The target is PTS fructose transporter subunit IIA from Eubacteriales, possibly a single domain of that protein.

Target sequence: MVGIIVSGHGNFASGLLSTLKLIAGEQENVIGIDFIDGQGSAELKNNIKETINNFGDDIFILTDLAGGSPFTNSVLLKEELINKNIEVISGTNIPMLLEVVLGRDNVELKDLIETAKEAGANGINIFKLKEKQLDDENLNDGI

Starting minibinder sequence: DDLAAIFRDPEAFRRGFRALVPRIQRATRRGGAGYEELREEVRRLARMTDNPDQYAMLMLLIRFLDRQLRRARAQ

All structures and mutational effects were predicted by computation, and none was measured experimentally.

## Trial 1: positions 61 and 67

With Leu61Met/Arg67Ala in helix 4 of the binder, predicted binding was weaker than for the starting design, which remained the running best. Arg67 had formed a salt bridge with target Glu99 and packed against target Glu118 and Ala119, whereas alanine made no stable contact. Position 61 only grazed the target with either side chain. Losing a positive charge beside two glutamates was the likelier cause, although the mutations were not separated.

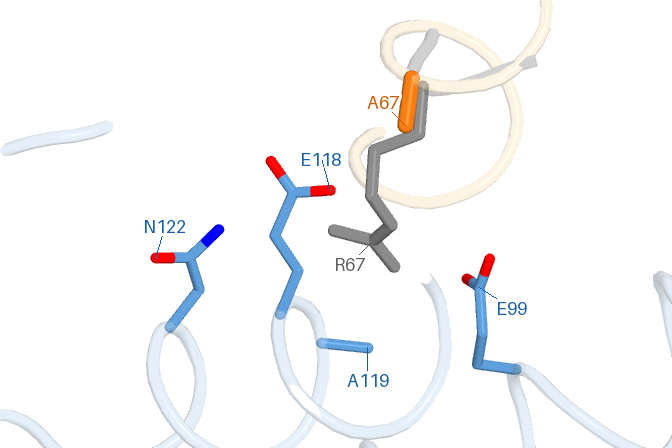
Arg67Ala near target Glu99, Glu118 and Ala119, with the old side chain in gray, the new one in orange and target residues in blue. These views use one predicted model apiece and draw its polar contacts as dashes; the text follows the consensus of the predictions, so the two can differ.

## Trial 2: positions 21 and 67

The variant Val21Ala/Arg67Asn was predicted to destabilize binding and was dropped. Val21, in helix 2, had rested against target Ala24. The variant could not be placed reliably on the target, so its contacts were unknown. A smaller nonpolar surface at 21 and the missing salt bridge at 67 could each have contributed.

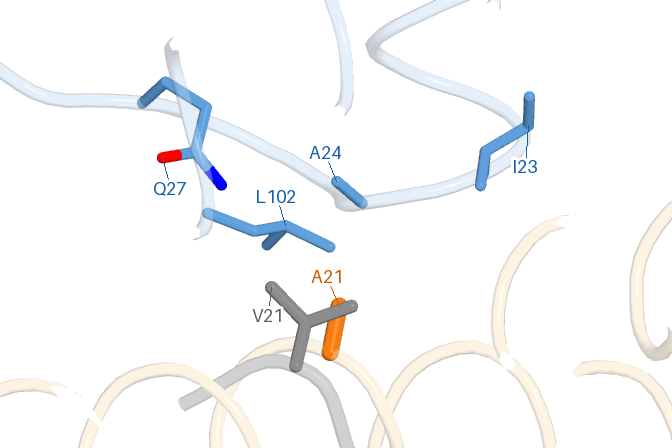
Val21Ala with target Ile23, Ala24, Gln27 and Leu102.

## Trial 3: position 64

Phe64His was predicted to be neutral relative to the running best and was not kept. Phe64, in helix 4, had packed against target Glu99, Leu102 and Gly103. Histidine kept the first two contacts and added a hydrogen bond to Glu99, which may have offset the smaller, more polar ring. Binder Val21 also gained packing against target Leu102, as did binder Arg67 against target Glu99.

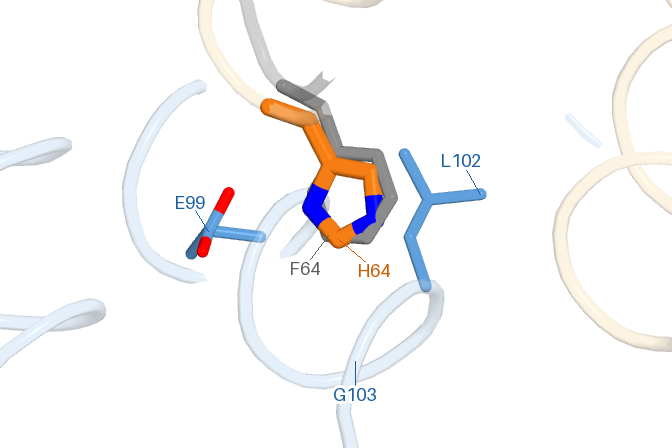
Phe64His with target Glu99, Leu102 and Gly103.

## Trial 4: positions 53 and 57

With Asp53Ser/Met57Leu in place, predicted binding rose, and this variant became the running best. In helix 4, position 53 made no lasting target contact in either form, while Leu57 lay against target Ile23 as methionine had. Binder Arg18 also gained contact with Ile23. The less flexible leucine may have suited this hydrophobic spot, or removing a negative charge may have helped near an acidic target, but neither mutation was tested alone.

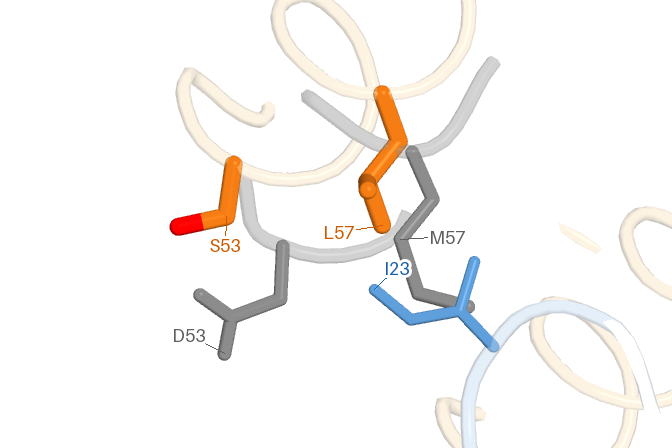
Met57Leu and Asp53Ser with target Ile23.

## Trial 5: position 22

Once the binder acquired Pro22Ala, the modelled complex was more stable, and the mutation was carried forward. The contacts did not explain the gain: neither residue engaged the target consistently, and binder Arg18 lost its packing against target Ile23. Proline lacks the amide hydrogen needed for helical hydrogen bonding, so alanine may have steadied helix 2.

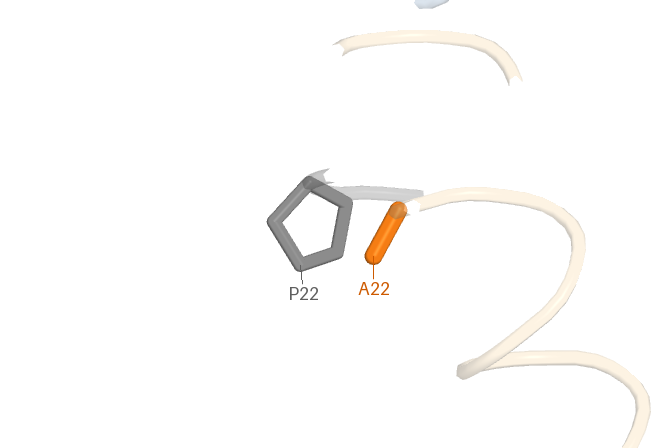
Pro22Ala, with no target residue close enough to be drawn.

## Trial 6: positions 18 and 25

With Arg18Tyr/Gln25Ser in helix 2, predicted binding was much weaker than for the running best, and the pair was discarded. Tyr18 kept the arginine's hydrogen bond to the backbone of target Leu22 and its packing against Ala24 and Gly25, adding a bond to the Lys21 backbone and contact with Ile23. Gln25 had hydrogen-bonded to target Gln27 and the Val101 backbone and packed against Leu102, but the short serine scarcely reached the target. That loss, or the loss of the arginine's charge, may have outweighed the tyrosine's new contacts.

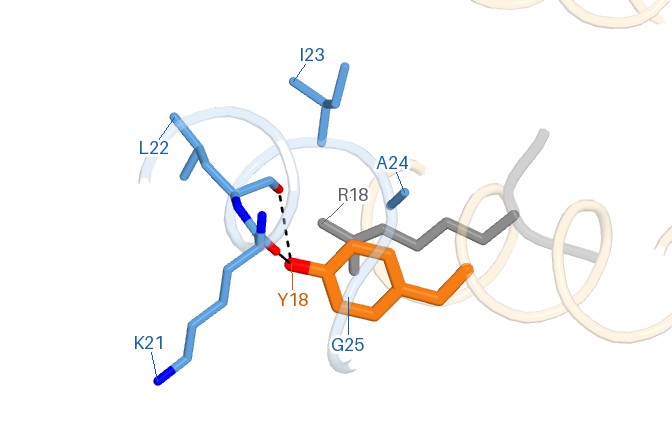
Arg18Tyr with target Lys21, Leu22, Ile23, Ala24 and Gly25.

## Trial 7: positions 25 and 64

The variant Gln25Met/Phe64Tyr was predicted to be strongly destabilizing for binding and was rejected. Met25 packed against target Gln27 and Leu102 but formed neither of the glutamine's hydrogen bonds. Tyr64 retained the phenylalanine's packing and bonded to the backbone of target Leu102. Elsewhere, binder Arg63 bonded to the backbone of target Asn122, and binder Val21 lost contact with target Leu102. Together with trial 6, this suggested a need for a long, polar side chain at 25, although the tyrosine hydroxyl could also have been costly.

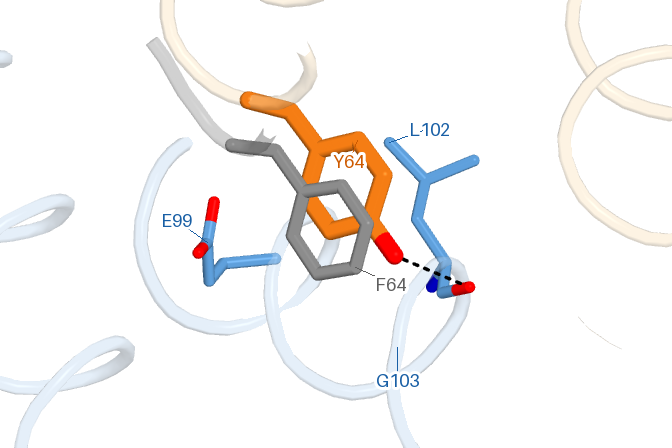
Phe64Tyr with target Glu99, Leu102 and Gly103.

## Trial 8: position 68

Gln68Met was predicted to be neutral for binding, leaving the running best unchanged. Gln68, in helix 4, had only brushed target Glu99 and Thr115. Methionine packed against Thr115, but this nonpolar contact apparently added little by itself.

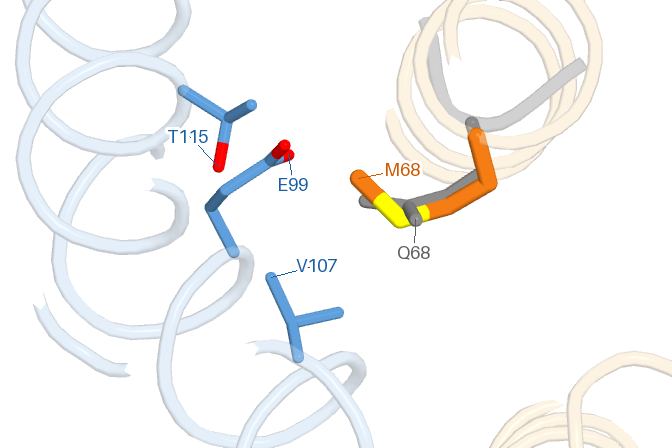
Gln68Met with target Glu99, Val107 and Thr115.

## Trial 9: positions 28 and 68

With Thr28Ala/Gln68Met in place, predicted binding rose, and both mutations entered the running best. Thr28, in helix 2, had hydrogen-bonded to the backbone of target Leu102 and packed against Gly103 and Asp105; alanine kept only the Asp105 contact. Met68 now reached target Val107 as well as Thr115. Binder Tyr35 gained a hydrogen bond to target Asn106, while binder Gln25 lost its packing against target Leu102.

Because Gln68Met alone had been neutral, the gain pointed to Thr28Ala, by itself or in cooperation with the methionine. The smaller side chain may have let the target loop spanning Asp105 to Val107 settle against the binder.

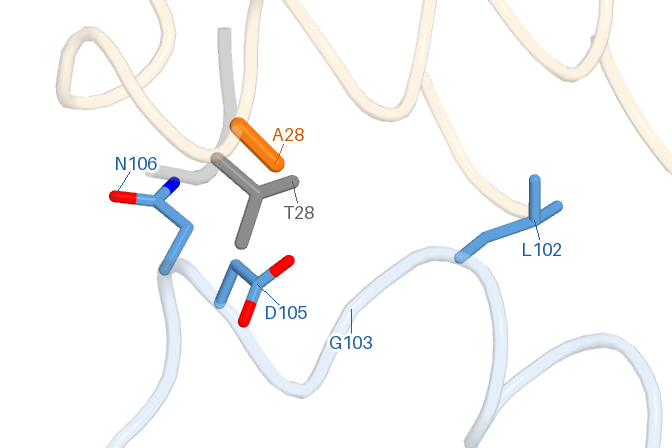
Thr28Ala with target Leu102, Gly103, Asp105 and Asn106.

## Trial 10: positions 21 and 28

When the binder acquired Val21Ala/Ala28Thr, the modelled complex was far less stable, and neither mutation was kept. Val21 had packed against target Ala24 and Leu102, whereas alanine made only glancing contact with Leu102. Thr28 regained its bond to the Leu102 backbone and touched target Gly103, Asp105 and Asn106. However, the contacts of binder Tyr35 with target Asn106 and binder Met68 with target Val107 disappeared. Thinner hydrophobic packing and a poorer fit to the loop probably both contributed.

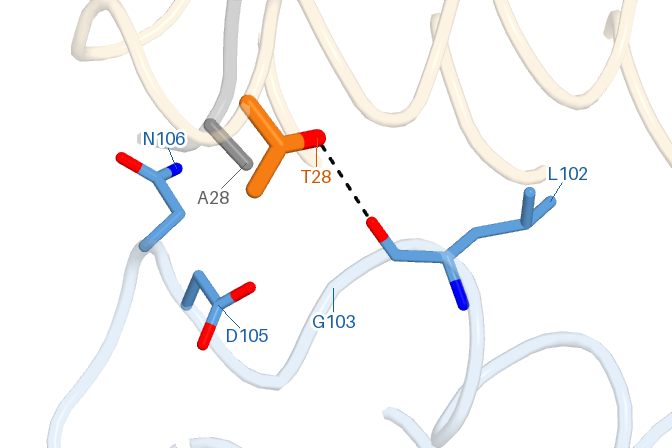
Ala28Thr with target Leu102, Gly103, Asp105 and Asn106.

## Trial 11: positions 29 and 64

With Arg29Met/Phe64Glu, predicted binding was much weaker than for the running best, which was retained. No reliable bound arrangement emerged, so any explanation was tentative. Methionine could not reproduce the salt bridge that Arg29, in helix 2, had made with target Asp105. Glutamate at 64 would have replaced the ring covering target Leu102 with a negative charge next to target Glu99.

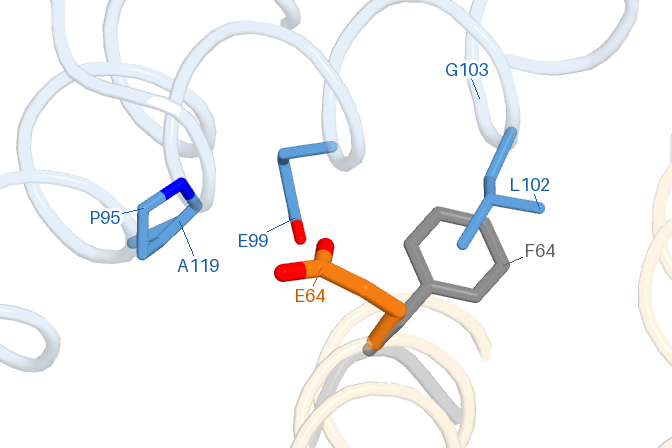
Phe64Glu, with the variant laid onto the earlier design's pose, near target Pro95, Glu99, Leu102, Gly103 and Ala119.

## Trial 12: position 35

The variant Tyr35Asn was predicted to destabilize binding severely and was dropped. Tyr35, in helix 3, had hydrogen-bonded to target Asn106. The shorter asparagine made no stable target contact, and the binder shifted on the target. Beyond supplying a hydroxyl, the large ring may have helped hold the binder in position.

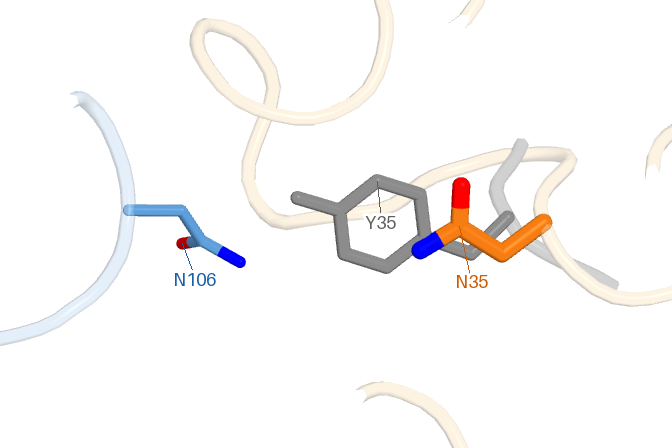
Tyr35Asn with target Asn106.

## Trial 13: positions 43 and 47

Arg43Tyr/Arg47Ile was predicted to be neutral relative to the running best and was not adopted. In helix 3, Arg47 had packed against target Leu134 and Arg43 had skimmed it. Neither replacement maintained contact, suggesting that these arginines contributed little to the interface.

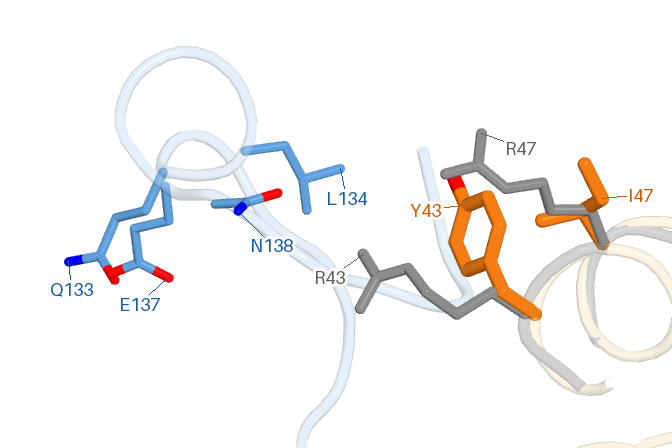
Arg43Tyr and Arg47Ile with target Gln133, Leu134, Glu137 and Asn138.

## Trial 14: position 21

With Val21Ile in place, predicted binding stayed level, and valine was retained. Isoleucine preserved the packing against target Ala24 and Leu102 and also reached Ile23. The site appeared to have room for one more carbon without rewarding it.

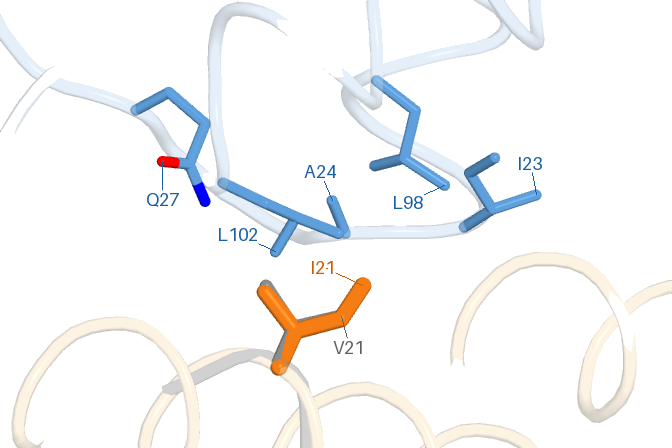
Val21Ile with target Ile23, Ala24, Gln27, Leu98 and Leu102.

## Trial 15: positions 43 and 71

After the binder acquired Arg43Lys/Arg71Leu, the modelled complex was about as stable as before, and the running best stood. Lys43 lost the arginine's marginal contact with target Leu134. In helix 4, Leu71 exchanged a salt bridge with target Asp111 for packing against Val107, and binder Arg67 gained contact with target Thr115. The bond from binder Tyr35 to target Asn106 disappeared without a net penalty, suggesting that its loss alone did not account for trial 12.

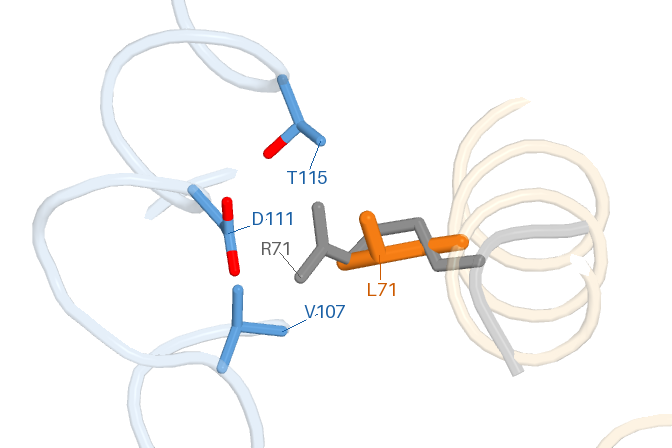
Arg71Leu with target Val107, Asp111 and Thr115.

## Trial 16: position 71

With Arg71Leu alone, predicted binding was about the same as for the running best, so arginine stayed. Leucine again packed against target Val107 in place of the Asp111 salt bridge, and binder Arg67 again reached target Thr115, this time with a shift in the binder's placement. The new packing appeared to compensate for the lost charge pair.

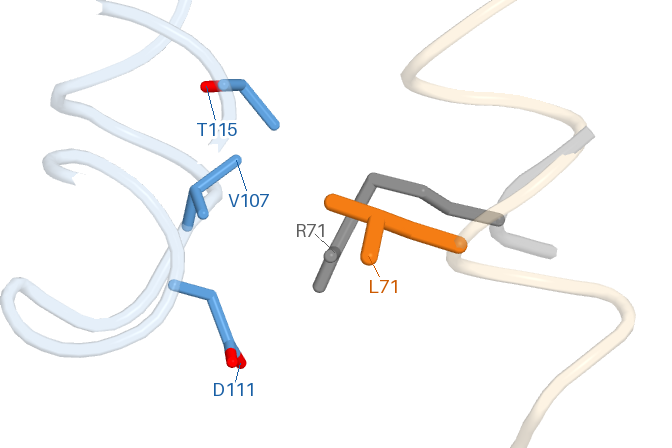
Arg71Leu as a single mutation, with target Val107, Asp111 and Thr115.

## Trial 17: positions 55 and 60

The variant Tyr55Asp/Leu60Ile, altered in helix 4, was predicted to destabilize binding and was set aside. Tyr55 had packed against target Leu134, and aspartate lost that contact. Ile60 touched target Pro95 and Leu98 as leucine had, while binder Arg14, Phe17 and Arg18 gained contacts with target Leu22, Leu98 and Ile23, respectively. The cost may have come from replacing a ring with a charge, or from isoleucine's branching near the backbone, which suits helices less well.

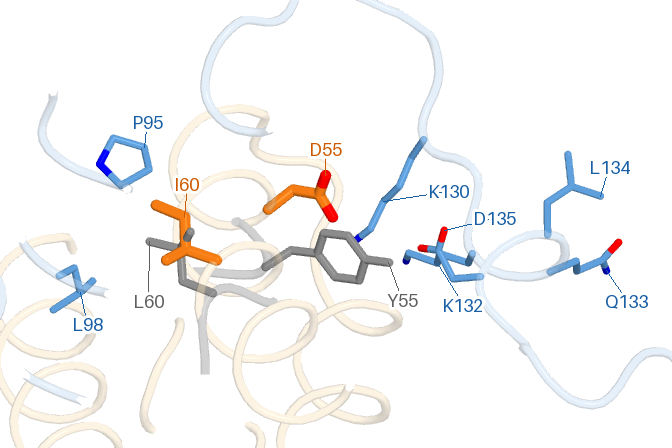
Leu60Ile and Tyr55Asp with target Pro95, Leu98, Gln133, Leu134 and Asp135.

## Trial 18: positions 28 and 64

Ala28Thr/Phe64His was predicted to be detrimental to binding relative to the running best and was not kept. His64 again hydrogen-bonded to target Glu99 and lost contact with Gly103. Thr28 bonded to the backbone of target Leu102 and, through its own backbone, to Asn106. As in trial 10, binder Tyr35 and Met68 lost their contacts with target Asn106 and Val107. Since Phe64His had been neutral in an earlier design, threonine was the likelier cause despite its additional contacts.

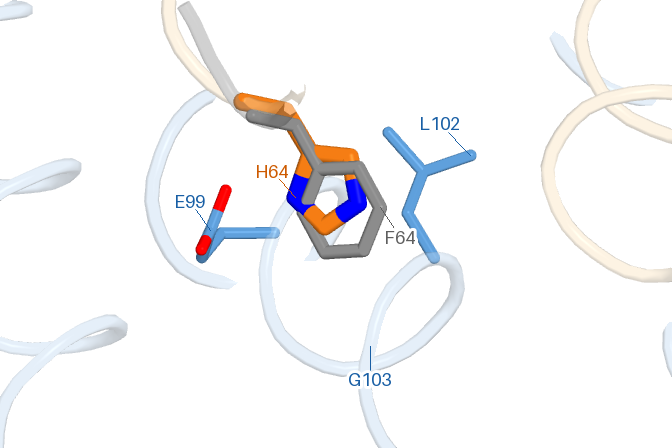
Phe64His with target Glu99, Leu102 and Gly103.

## Trial 19: positions 50 and 60

With Asp50Pro/Leu60Ile in place, predicted binding fell, and the pair was rejected. Proline removed the hydrogen bond between Asp50, in a binder loop, and target Gln133. Ile60 still packed against target Pro95 and Leu98, and binder Arg67 replaced Arg70 in the salt bridge with target Glu118. Both Leu60Ile variants fared worse, which cast suspicion on isoleucine, but each had also lost a contact through its other mutation.

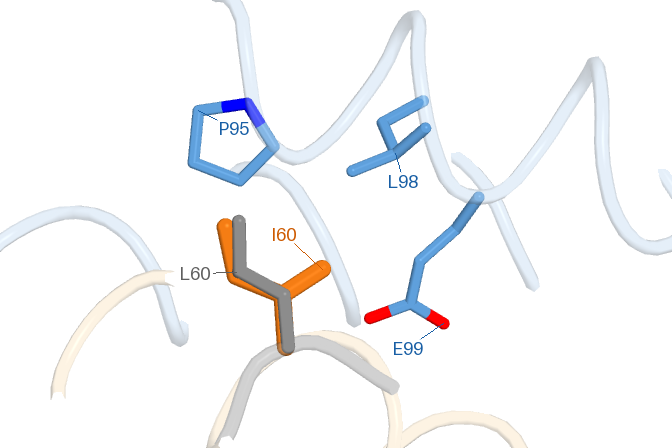
Leu60Ile with target Pro95, Leu98 and Glu99.

## Final design and target preferences

The best design overall came from trial 9 and carried Pro22Ala/Thr28Ala/Asp53Ser/Met57Leu/Gln68Met. Its interface was modelled with confidence, and its predicted binding was far stronger than that of the starting design.

Final sequence: DDLAAIFRDPEAFRRGFRALVARIQRAARRGGAGYEELREEVRRLARMTDNPSQYALLMLLIRFLDRMLRRARAQ

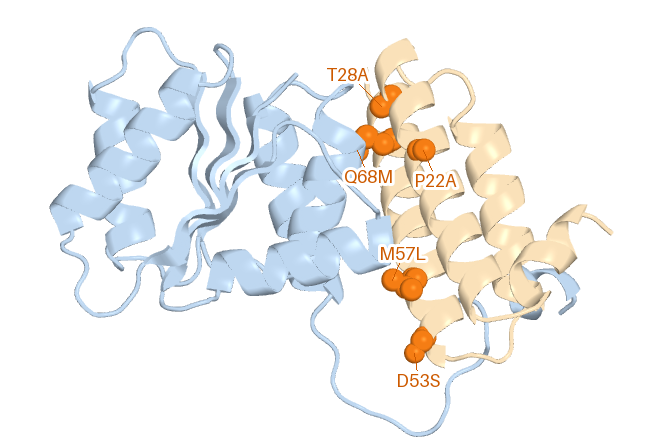
The whole final complex, with the target in pale blue, the binder in pale orange and side chains that differ from the start as orange spheres.

The predictions favored a hydrophobic center, with binder Phe17, Val21, Ile24, Leu57, Leu60 and Phe64 covering target Ile23, Ala24, Pro95, Leu98 and Leu102. Isoleucine was tolerated at 21 and histidine at 64. Around this center, they favored binder Arg29, Arg67 and Arg70 opposite target Asp105, Glu99 and Glu118, and the long, polar Gln25 opposite target Gln27, although none of these was tested alone. At the target loop from Asp105 to Val107, the preferred arrangement was a small alanine at binder position 28 and a large tyrosine at 35, accompanied by Met68. Alanine was also preferred to proline at 22, while positions 43, 47 and 71 were permissive.

The clearest predicted liabilities were asparagine at 35 and threonine at 28. Evidence from paired mutations also argued against alanine at 21, replacing Gln25, removing the charge at 29 or 67, proline at 50, isoleucine at 60, and acidic residues at 55 or 64. Overall, the predictions favored side chains that preserved the hydrophobic center, complemented the target's acidic residues and left room for its loop.